Changes to a minibinder against a euryarchaeal protein

The target is a predicted transcription regulator from Euryarchaeota.

Target sequence: MQKKKYHGPVEATADILSGRWKPLILWALRDGTLRFGQIEEELSAYKPNITQRMLTKQLRELENDGLIARKVYPEVPPRVEYTLTERYRSLMPIVEQMYNWGKEHMADRIEHE

Starting binder sequence: SMTPSQRMARALRENDFDEFGEAFEEMLDELRAMVRAGSDPRDILEALMEPLYWYAALFEQLDRVKAARNS

Here is the predicted structure of the unmutated complex.
């Protein structure tokens, strides 16, 4: 299947940021490798309206976009693990810099701290 | 009548991450429309700043919720 093409780098970046539950999933994986049930447990604290089928679909999309790696270990039953890729991890310093900019320049639009 | 920005601020305050995600997607759809319409690159770059801020603000709030549960 051919990978999605974009009209420019901003559209590509916007698409990487998007997904109703994808930011939560990526956040759950921030500290290391997790299995499906561990991802569910991490997300449960936030009470997302997501089913197992929807979570499976989101994980596949993240894998196809190169933001997570899925690894299957030959055990009985098979163990499947998910890990953030370097592609995604390289975004975090950029997001931090933009956060600091927003904190300084958008303070009048921020309702809580 | 609330803007996506106002919805996201409220959603983070109330820990309503489903609503945050919905409002965030609306903001990103607006940005995508600007790109596809061939808007001035300076306007597009400016418009990207706010989604990036909210993306980071989301992670900050997720950290706070996790920390509160662990304390």
């Amino acid at each position: 299947m051919q990978k999605k093409k974009y009209h420019g780098p901003v559209e590509a970046t916007a698409d990487i940021l998007s997904g109703r539950w994808k930011p939560l999933i990526l956040w759950a994986l921030r500290d290391g490798t997790l299995r499906f049930g561990q991802i569910e447990e991490e997300l449960s604290a936030y009470k997302p309206n997501i089913t197992q089928r929807m979570l499976t679909k989101q994980l596949r999309e993240l894998e196809n976009d190169g933001l997570i790696a899925r690894k299957v270990y030959p055990e009985v039953p098979p163990r499947v693990e998910y890990t953030l890729t370097e592609r995604y991890r390289s975004l975090m310093p950029i997001v931090e810099q933009m956060y600091n900019w927003g904190k300084e320049h958008m303070a009048d639009r921020i309702e809580h701290e | 009548s609330m803007t996506p920005s106002q919805r996201m601020a409220r959603a983070l305050r109330e820990n309503d991450f489903d609503e945050f995600g919905e409002a965030f997607e609306e903001m990103l759809d607006e940005l995508r429309a600007m790109v596809r319409a061939g808007s001035d690159p300076r306007d597009i770059l400016e418009a990207l700043m706010e989604p990036l801020y909210w993306y980071a603000a989301l992670f900050e709030q997720l950290d706070r919720v996790k920390a509160a549960r662990n304390s």

All structures and binding effects described here are computed predictions, and none is an experimental measurement.

The first design puts histidine in place of Asp18, in the binder's second helix, and is predicted to be harmless. The aspartate hydrogen-bonds to the target's Trp21 and the backbone of its Asn49, whereas histidine only grazes target Lys47. A new salt bridge between binder Glu22 and target Arg20 may compensate. The starting sequence remains the working design.

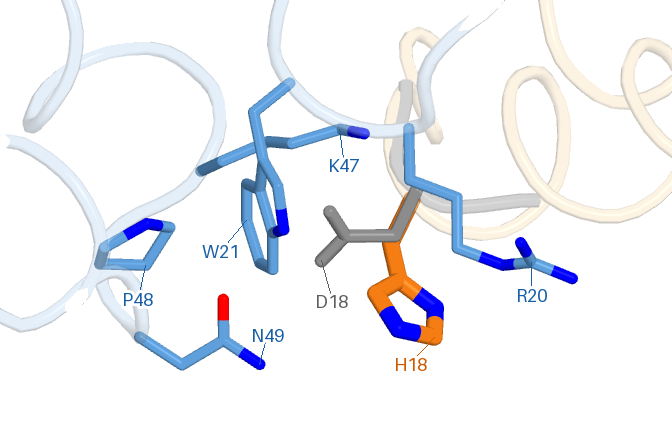
Histidine in place of Asp18, with the old side chain gray, the new one orange, and target residues including Trp21, Lys47 and Asn49 blue. The close-ups each come from a single predicted structure, whose polar contacts are dashed; the text follows the consensus of the predictions, so the two can differ.

Glutamate in place of Leu62, in the binder's third helix, gives a large predicted loss and is dropped. The leucine rests against the target's Trp27 and Tyr46. The variant cannot be placed reliably on the target, so its contacts are unknown, but a charged group is probably a poor partner for these aromatic rings.

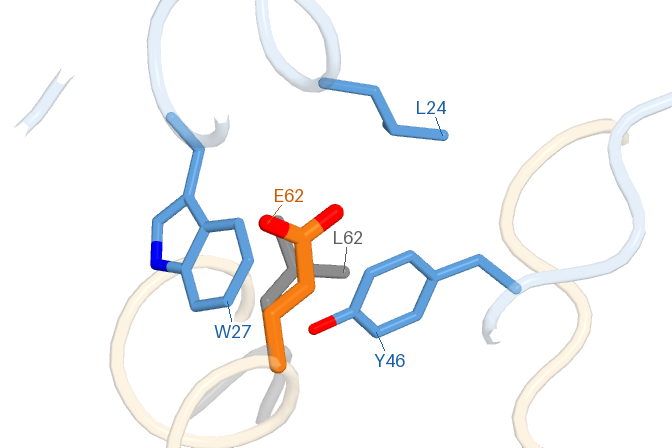
Glutamate in place of Leu62, overlaid on the working design's pose, with target Leu24, Trp27 and Tyr46.

Phenylalanine in place of Leu58, in the binder's third helix, is predicted to be tolerated. Both side chains lie against target Pro23 and Leu24, which suggests that this patch accepts either nonpolar shape without rewarding the larger one. Leucine stays.

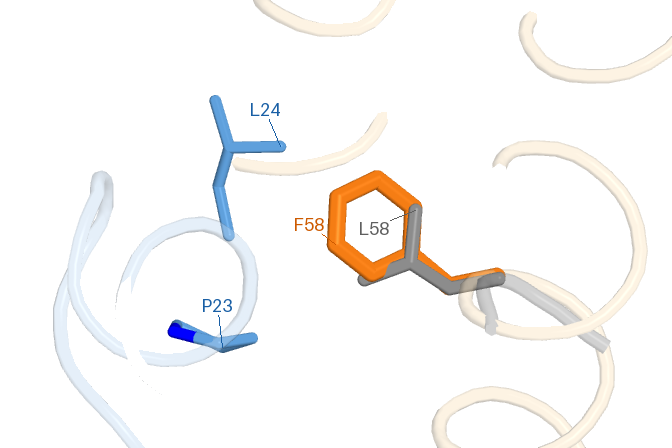
Phenylalanine in place of Leu58, with target Pro23 and Leu24.

With glycine in place of Ala56, also in the binder's third helix, the modelled interaction gets stronger. Alanine sits against target Tyr99, while glycine only brushes that ring and target Val95. Binder Leu62 gains contact with target Leu24, and binder Glu60 loses its hydrogen bond to Tyr99. Glycine usually costs a helix some stability, but removing the methyl group may let this one settle more comfortably on the target. This becomes the working design.

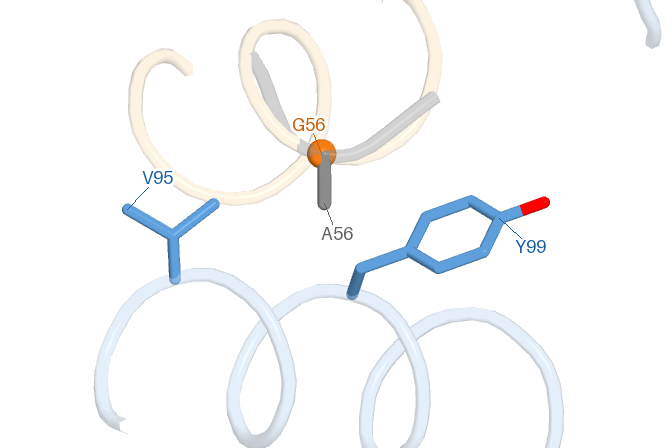
Glycine in place of Ala56, with target Val95 and Tyr99.

A turn further along the binder, aspartate in place of Glu60 leaves the modelled interaction about the same. The shorter acid keeps the contact with target Tyr99 and adds a hydrogen bond to it, so that bond appears to be worth little. The change is not kept.

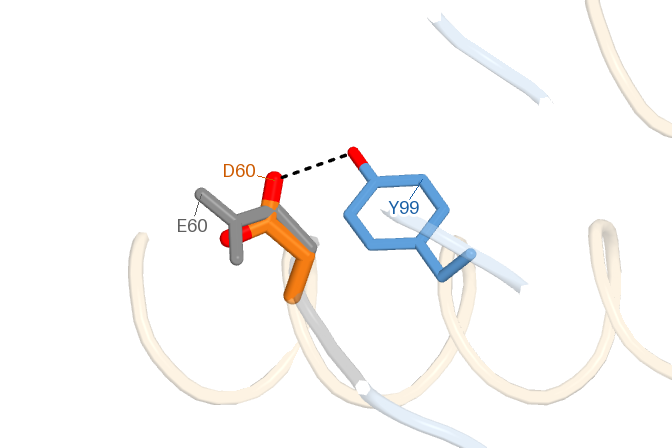
Aspartate in place of Glu60, with target Tyr99.

Serine in place of Arg36, in the binder's second helix, is predicted to be harmless. Arginine forms a salt bridge with target Glu11, and serine makes no lasting contact. The charge pair may gain little over interacting with water. The working design retains arginine.

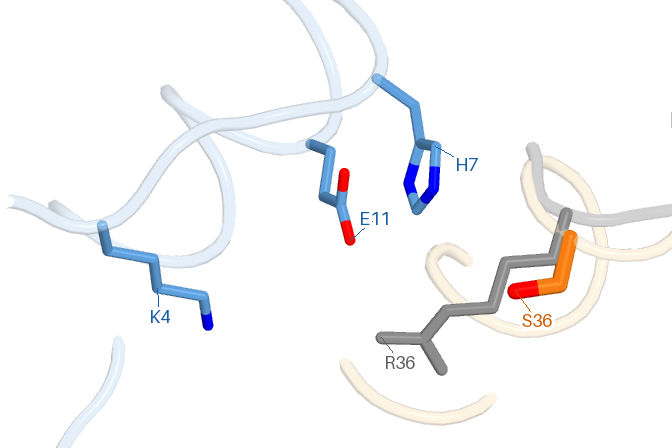
Serine in place of Arg36, with target Lys4, His7 and Glu11.

One turn back in the binder, serine in place of Arg32 is predicted to be severely damaging. This arginine makes a salt bridge with target Asp15 and a hydrogen bond to target Ser18, and serine holds neither. Binder Glu25 also loses its hydrogen bond to the backbone of target Gly19. Arg32 seems to anchor a small polar network, and it stays.

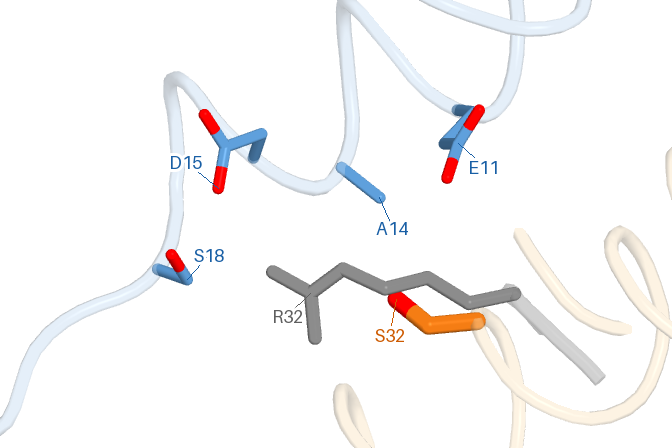
Serine in place of Arg32, with target Glu11, Ala14, Asp15 and Ser18.

Proline in place of Glu25, in the binder's second helix, makes the modelled interaction weaker and is set aside. Glutamate lies along target Ser18 and Gly19 and hydrogen-bonds to the latter's backbone, while proline only skims this loop. Proline also lacks the amide hydrogen that a helix uses, so distortion may add to the cost.

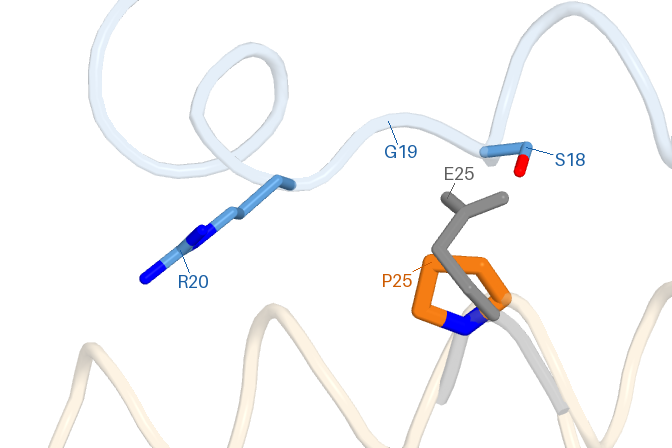
Proline in place of Glu25, with target Ser18, Gly19 and Arg20.

Leucine in place of Tyr55, in the binder's third helix, brings a predicted loss. Tyrosine fits among the target's Leu17, Pro23, Tyr88 and Val95 and hydrogen-bonds to Tyr88. Leucine keeps only Pro23 and Val95, so it probably lacks the reach and polar tip that suit this site. Tyrosine is retained.

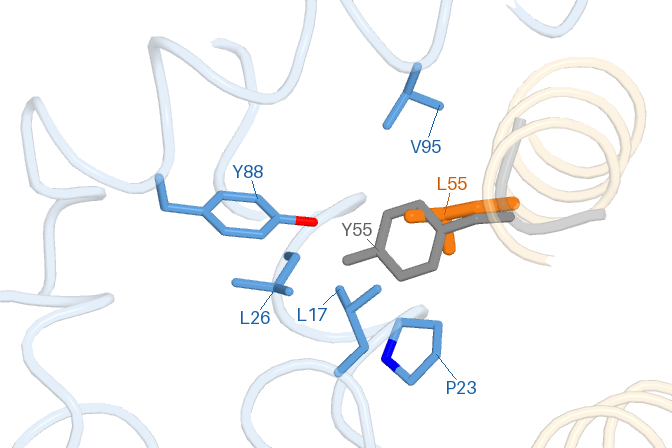
Leucine in place of Tyr55, with target Leu17, Pro23, Tyr88 and Val95.

Alanine in place of Pro51, in the binder's third helix, is predicted to be helpful. Either residue makes only glancing contact with target Leu17, and binder Arg32 loses its hydrogen bond to target Ser18, so the contacts do not explain the gain. Alanine may give a more regular helix beneath the binder's Leu52, Tyr53 and Tyr55. It joins Gly56 in the working design.

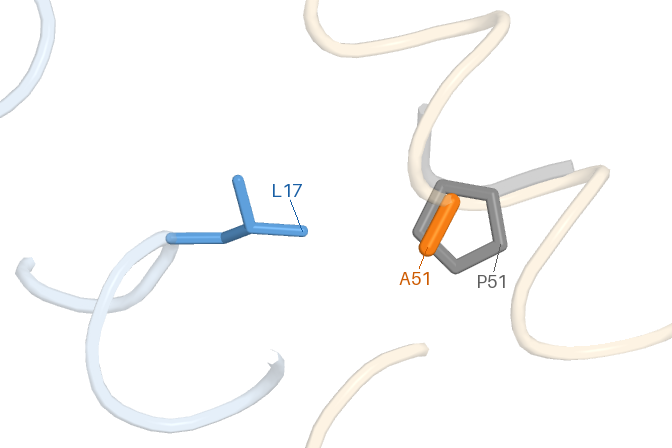
Alanine in place of Pro51, with target Leu17.

With glutamate in place of Gly56 in the binder, the modelled interaction gets much weaker. Glutamate presses on target Tyr99, which glycine hardly reaches, and binder Tyr53 loses contact with target Gly102. Since glycine is also favored over alanine, there is probably little room here, least of all for a charge. Glycine stays.

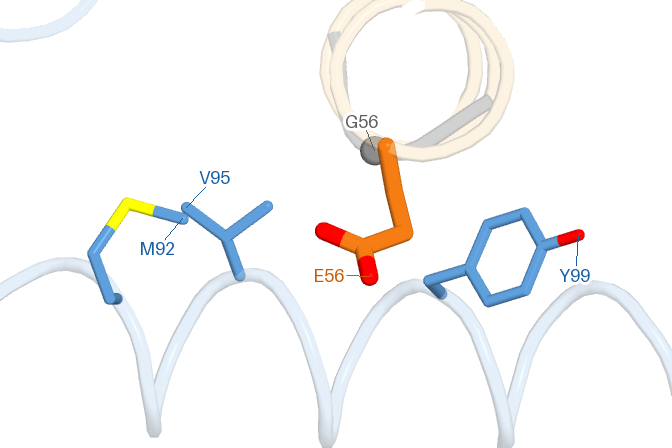
Glutamate in place of Gly56, with target Met92, Val95 and Tyr99.

Aspartate in place of Glu22, in the binder's second helix, is predicted to be tolerated. Both acids form a salt bridge with target Arg20, and aspartate also rests against it. Side-chain length seems to matter little when the charge is preserved. The working design is unchanged.

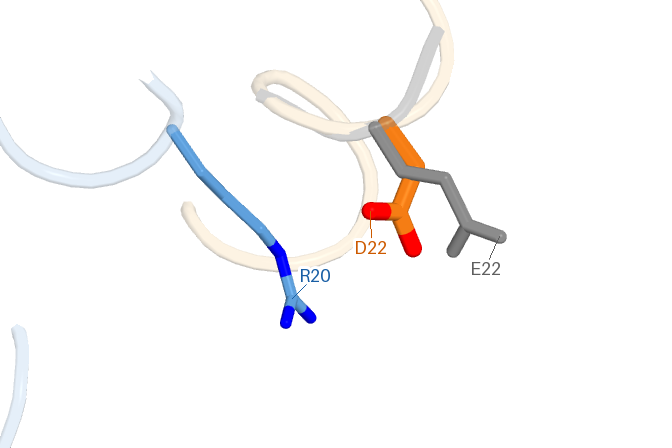
Aspartate in place of Glu22, with target Arg20.

Arginine in place of Tyr53, in the binder's third helix, is predicted to be harmful and is not kept. Tyrosine covers the target's Tyr99, Gly102, Lys103 and Ile110, whereas arginine meets only its Met98. A flat ring likely suits the surface over Gly102 better than a flexible, charged chain does.

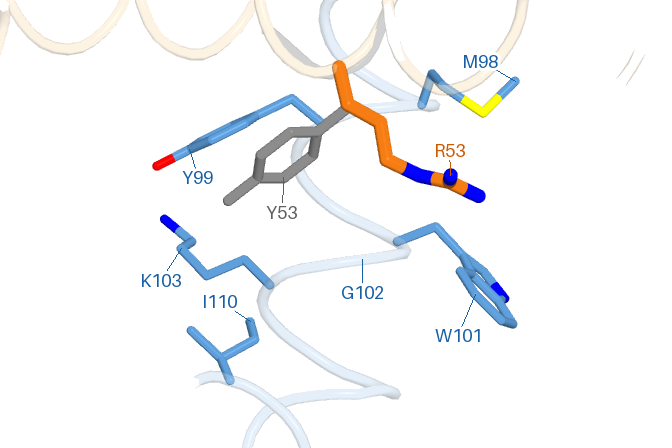
Arginine in place of Tyr53, with target Met98, Tyr99, Gly102, Lys103 and Ile110.

Tyrosine in place of Phe24, in the binder's second helix, produces a large predicted loss. The ring still lies against target Leu17, and the added hydroxyl hydrogen-bonds to that residue's backbone, so the contacts offer no clear cause. Burying a polar group in a snug site may cost more than the new bond returns. Phenylalanine remains.

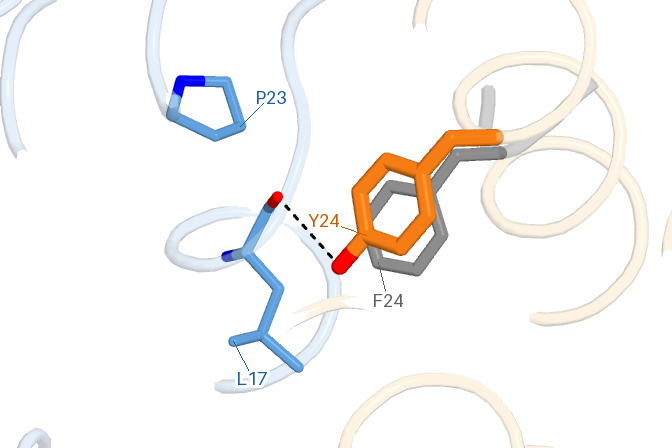
Tyrosine in place of Phe24, with target Leu17 and Pro23.

In the binder's first helix, valine in place of Gln6 makes no appreciable predicted difference. Glutamine grazes target Glu113 and valine grazes target Glu111, both near the end of the chain, so neither seems to contribute much. The change is not carried forward.

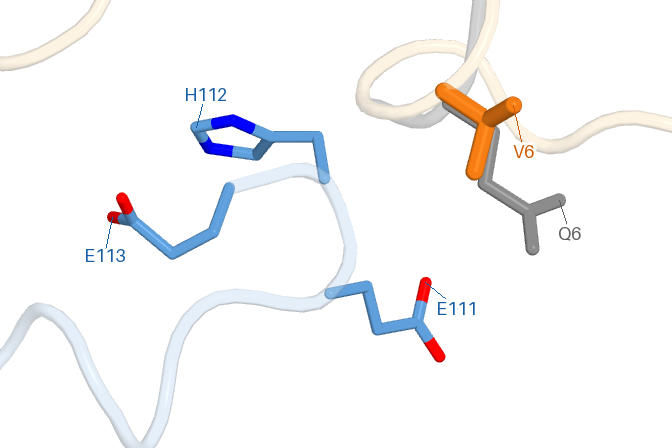
Valine in place of Gln6, with target Glu111, His112 and Glu113.

Methionine in place of Glu50, in the binder's third helix, is predicted to be advantageous. Glutamate has no consistent partner on the target, while methionine reaches target Ile110. The hydrogen bond from binder Arg32 to target Ser18 also returns. The long nonpolar side chain plausibly extends the hydrophobic contact that binder Tyr53 already makes with Ile110. The working design now carries Met50, Ala51 and Gly56.

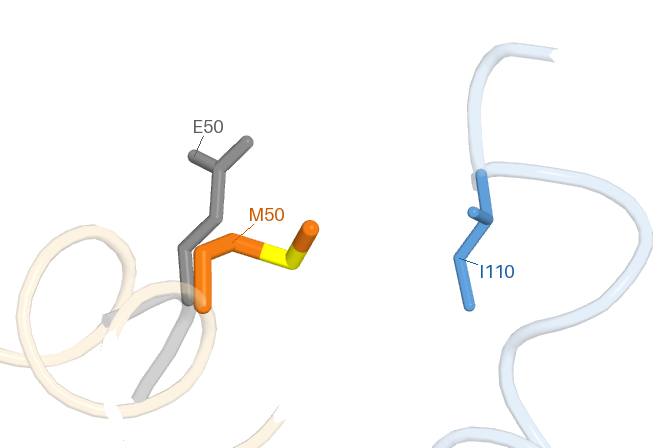
Methionine in place of Glu50, with target Ile110.

Glutamine in place of Arg32, in the binder's second helix, weakens the modelled interaction. It leans on target Ala14 but loses the bonds to target Asp15 and Ser18, and binder Glu25 again loses its hydrogen bond to target Gly19. Together with the serine design, this suggests that a neutral polar group cannot stand in for the long, positively charged arginine, which stays.

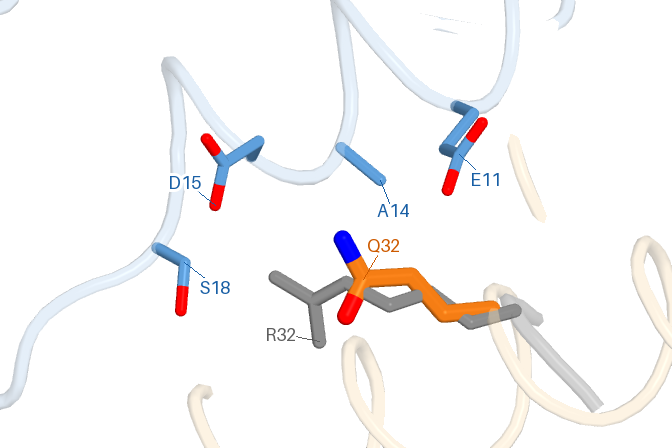
Glutamine in place of Arg32, with target Glu11, Ala14, Asp15 and Ser18.

Isoleucine in place of Ala57, in the binder's third helix, is predicted to be very harmful. Both residues contact target Tyr99, but with isoleucine, binder Trp54 parts from target Ile110 and binder Arg32 loses its bonds to target Asp15 and Ser18. The branched side chain may act as a wedge that shifts the binder. Alanine is retained.

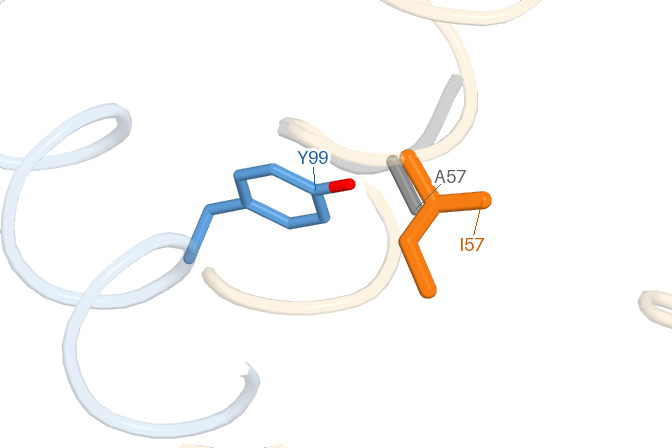
Isoleucine in place of Ala57, with target Tyr99.

Phenylalanine in place of Leu31, in the binder's second helix, gives a predicted loss and is dropped. The ring keeps leucine's contact with target Val10 and adds target Ala14. However, binder Leu28 loses Ala14, and binder Val35 and Ile44 lose Val10, so the extra bulk appears to displace its neighbors.

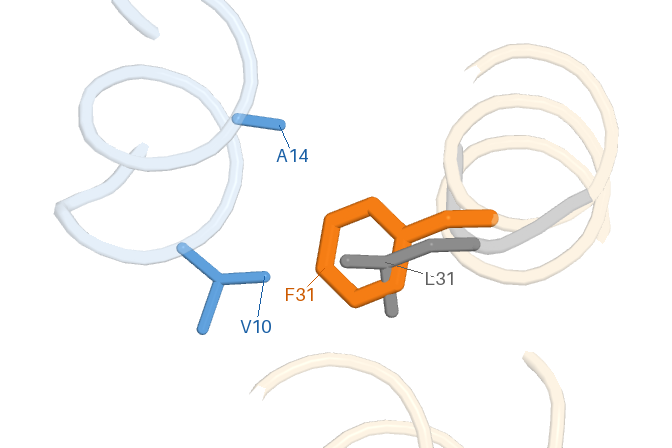
Phenylalanine in place of Leu31, with target Val10 and Ala14.

The best design overall has methionine in place of Glu50, alanine in place of Pro51 and glycine in place of Ala56, all in the third helix. Its modelled interaction is much stronger than that of the starting binder.

Final binder sequence: SMTPSQRMARALRENDFDEFGEAFEEMLDELRAMVRAGSDPRDILEALMMALYWYGALFEQLDRVKAARNS

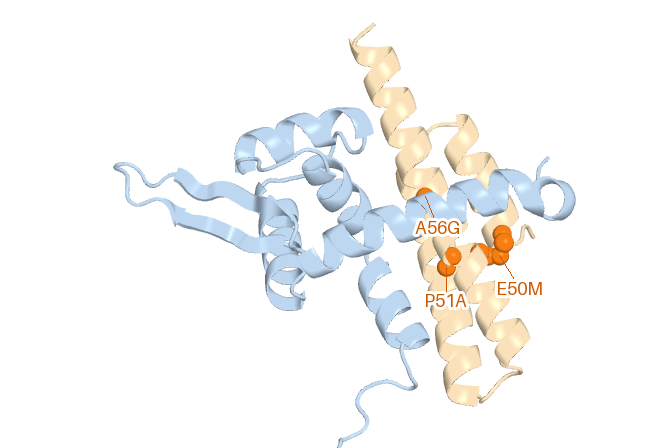
The whole final complex, with the target pale blue, the binder pale orange, and side chains that differ from the start as orange spheres.

For this target, the predictions favor a largely nonpolar face built from the binder's second and third helices. The preferred binder residues are phenylalanine at 24 against target Leu17, leucine at 31 against target Val10, and leucine at 62 against target Trp27 and Tyr46. Tyrosine is favored at 53, over target Gly102, and at 55, where it hydrogen-bonds to target Tyr88. Methionine at 50 extends this face to target Ile110.

The predictions also favor small binder residues opposite target Tyr99, with glycine at 56 and alanine at 57, and a helix-friendly alanine at 51. The polar residue with the clearest support is binder Arg32, paired with target Asp15 and Ser18, alongside binder Glu25 at the backbone of target Gly19. Binder positions 6, 18, 22, 36, 58 and 60 each tolerate the one alternative tried.

In the binder, the predictions argue against charge at 53, 56 or 62, a hydroxyl on the ring at 24, extra bulk at 31 or 57, leucine at 55, proline at 25 or 51, and a shorter, neutral side chain at 32.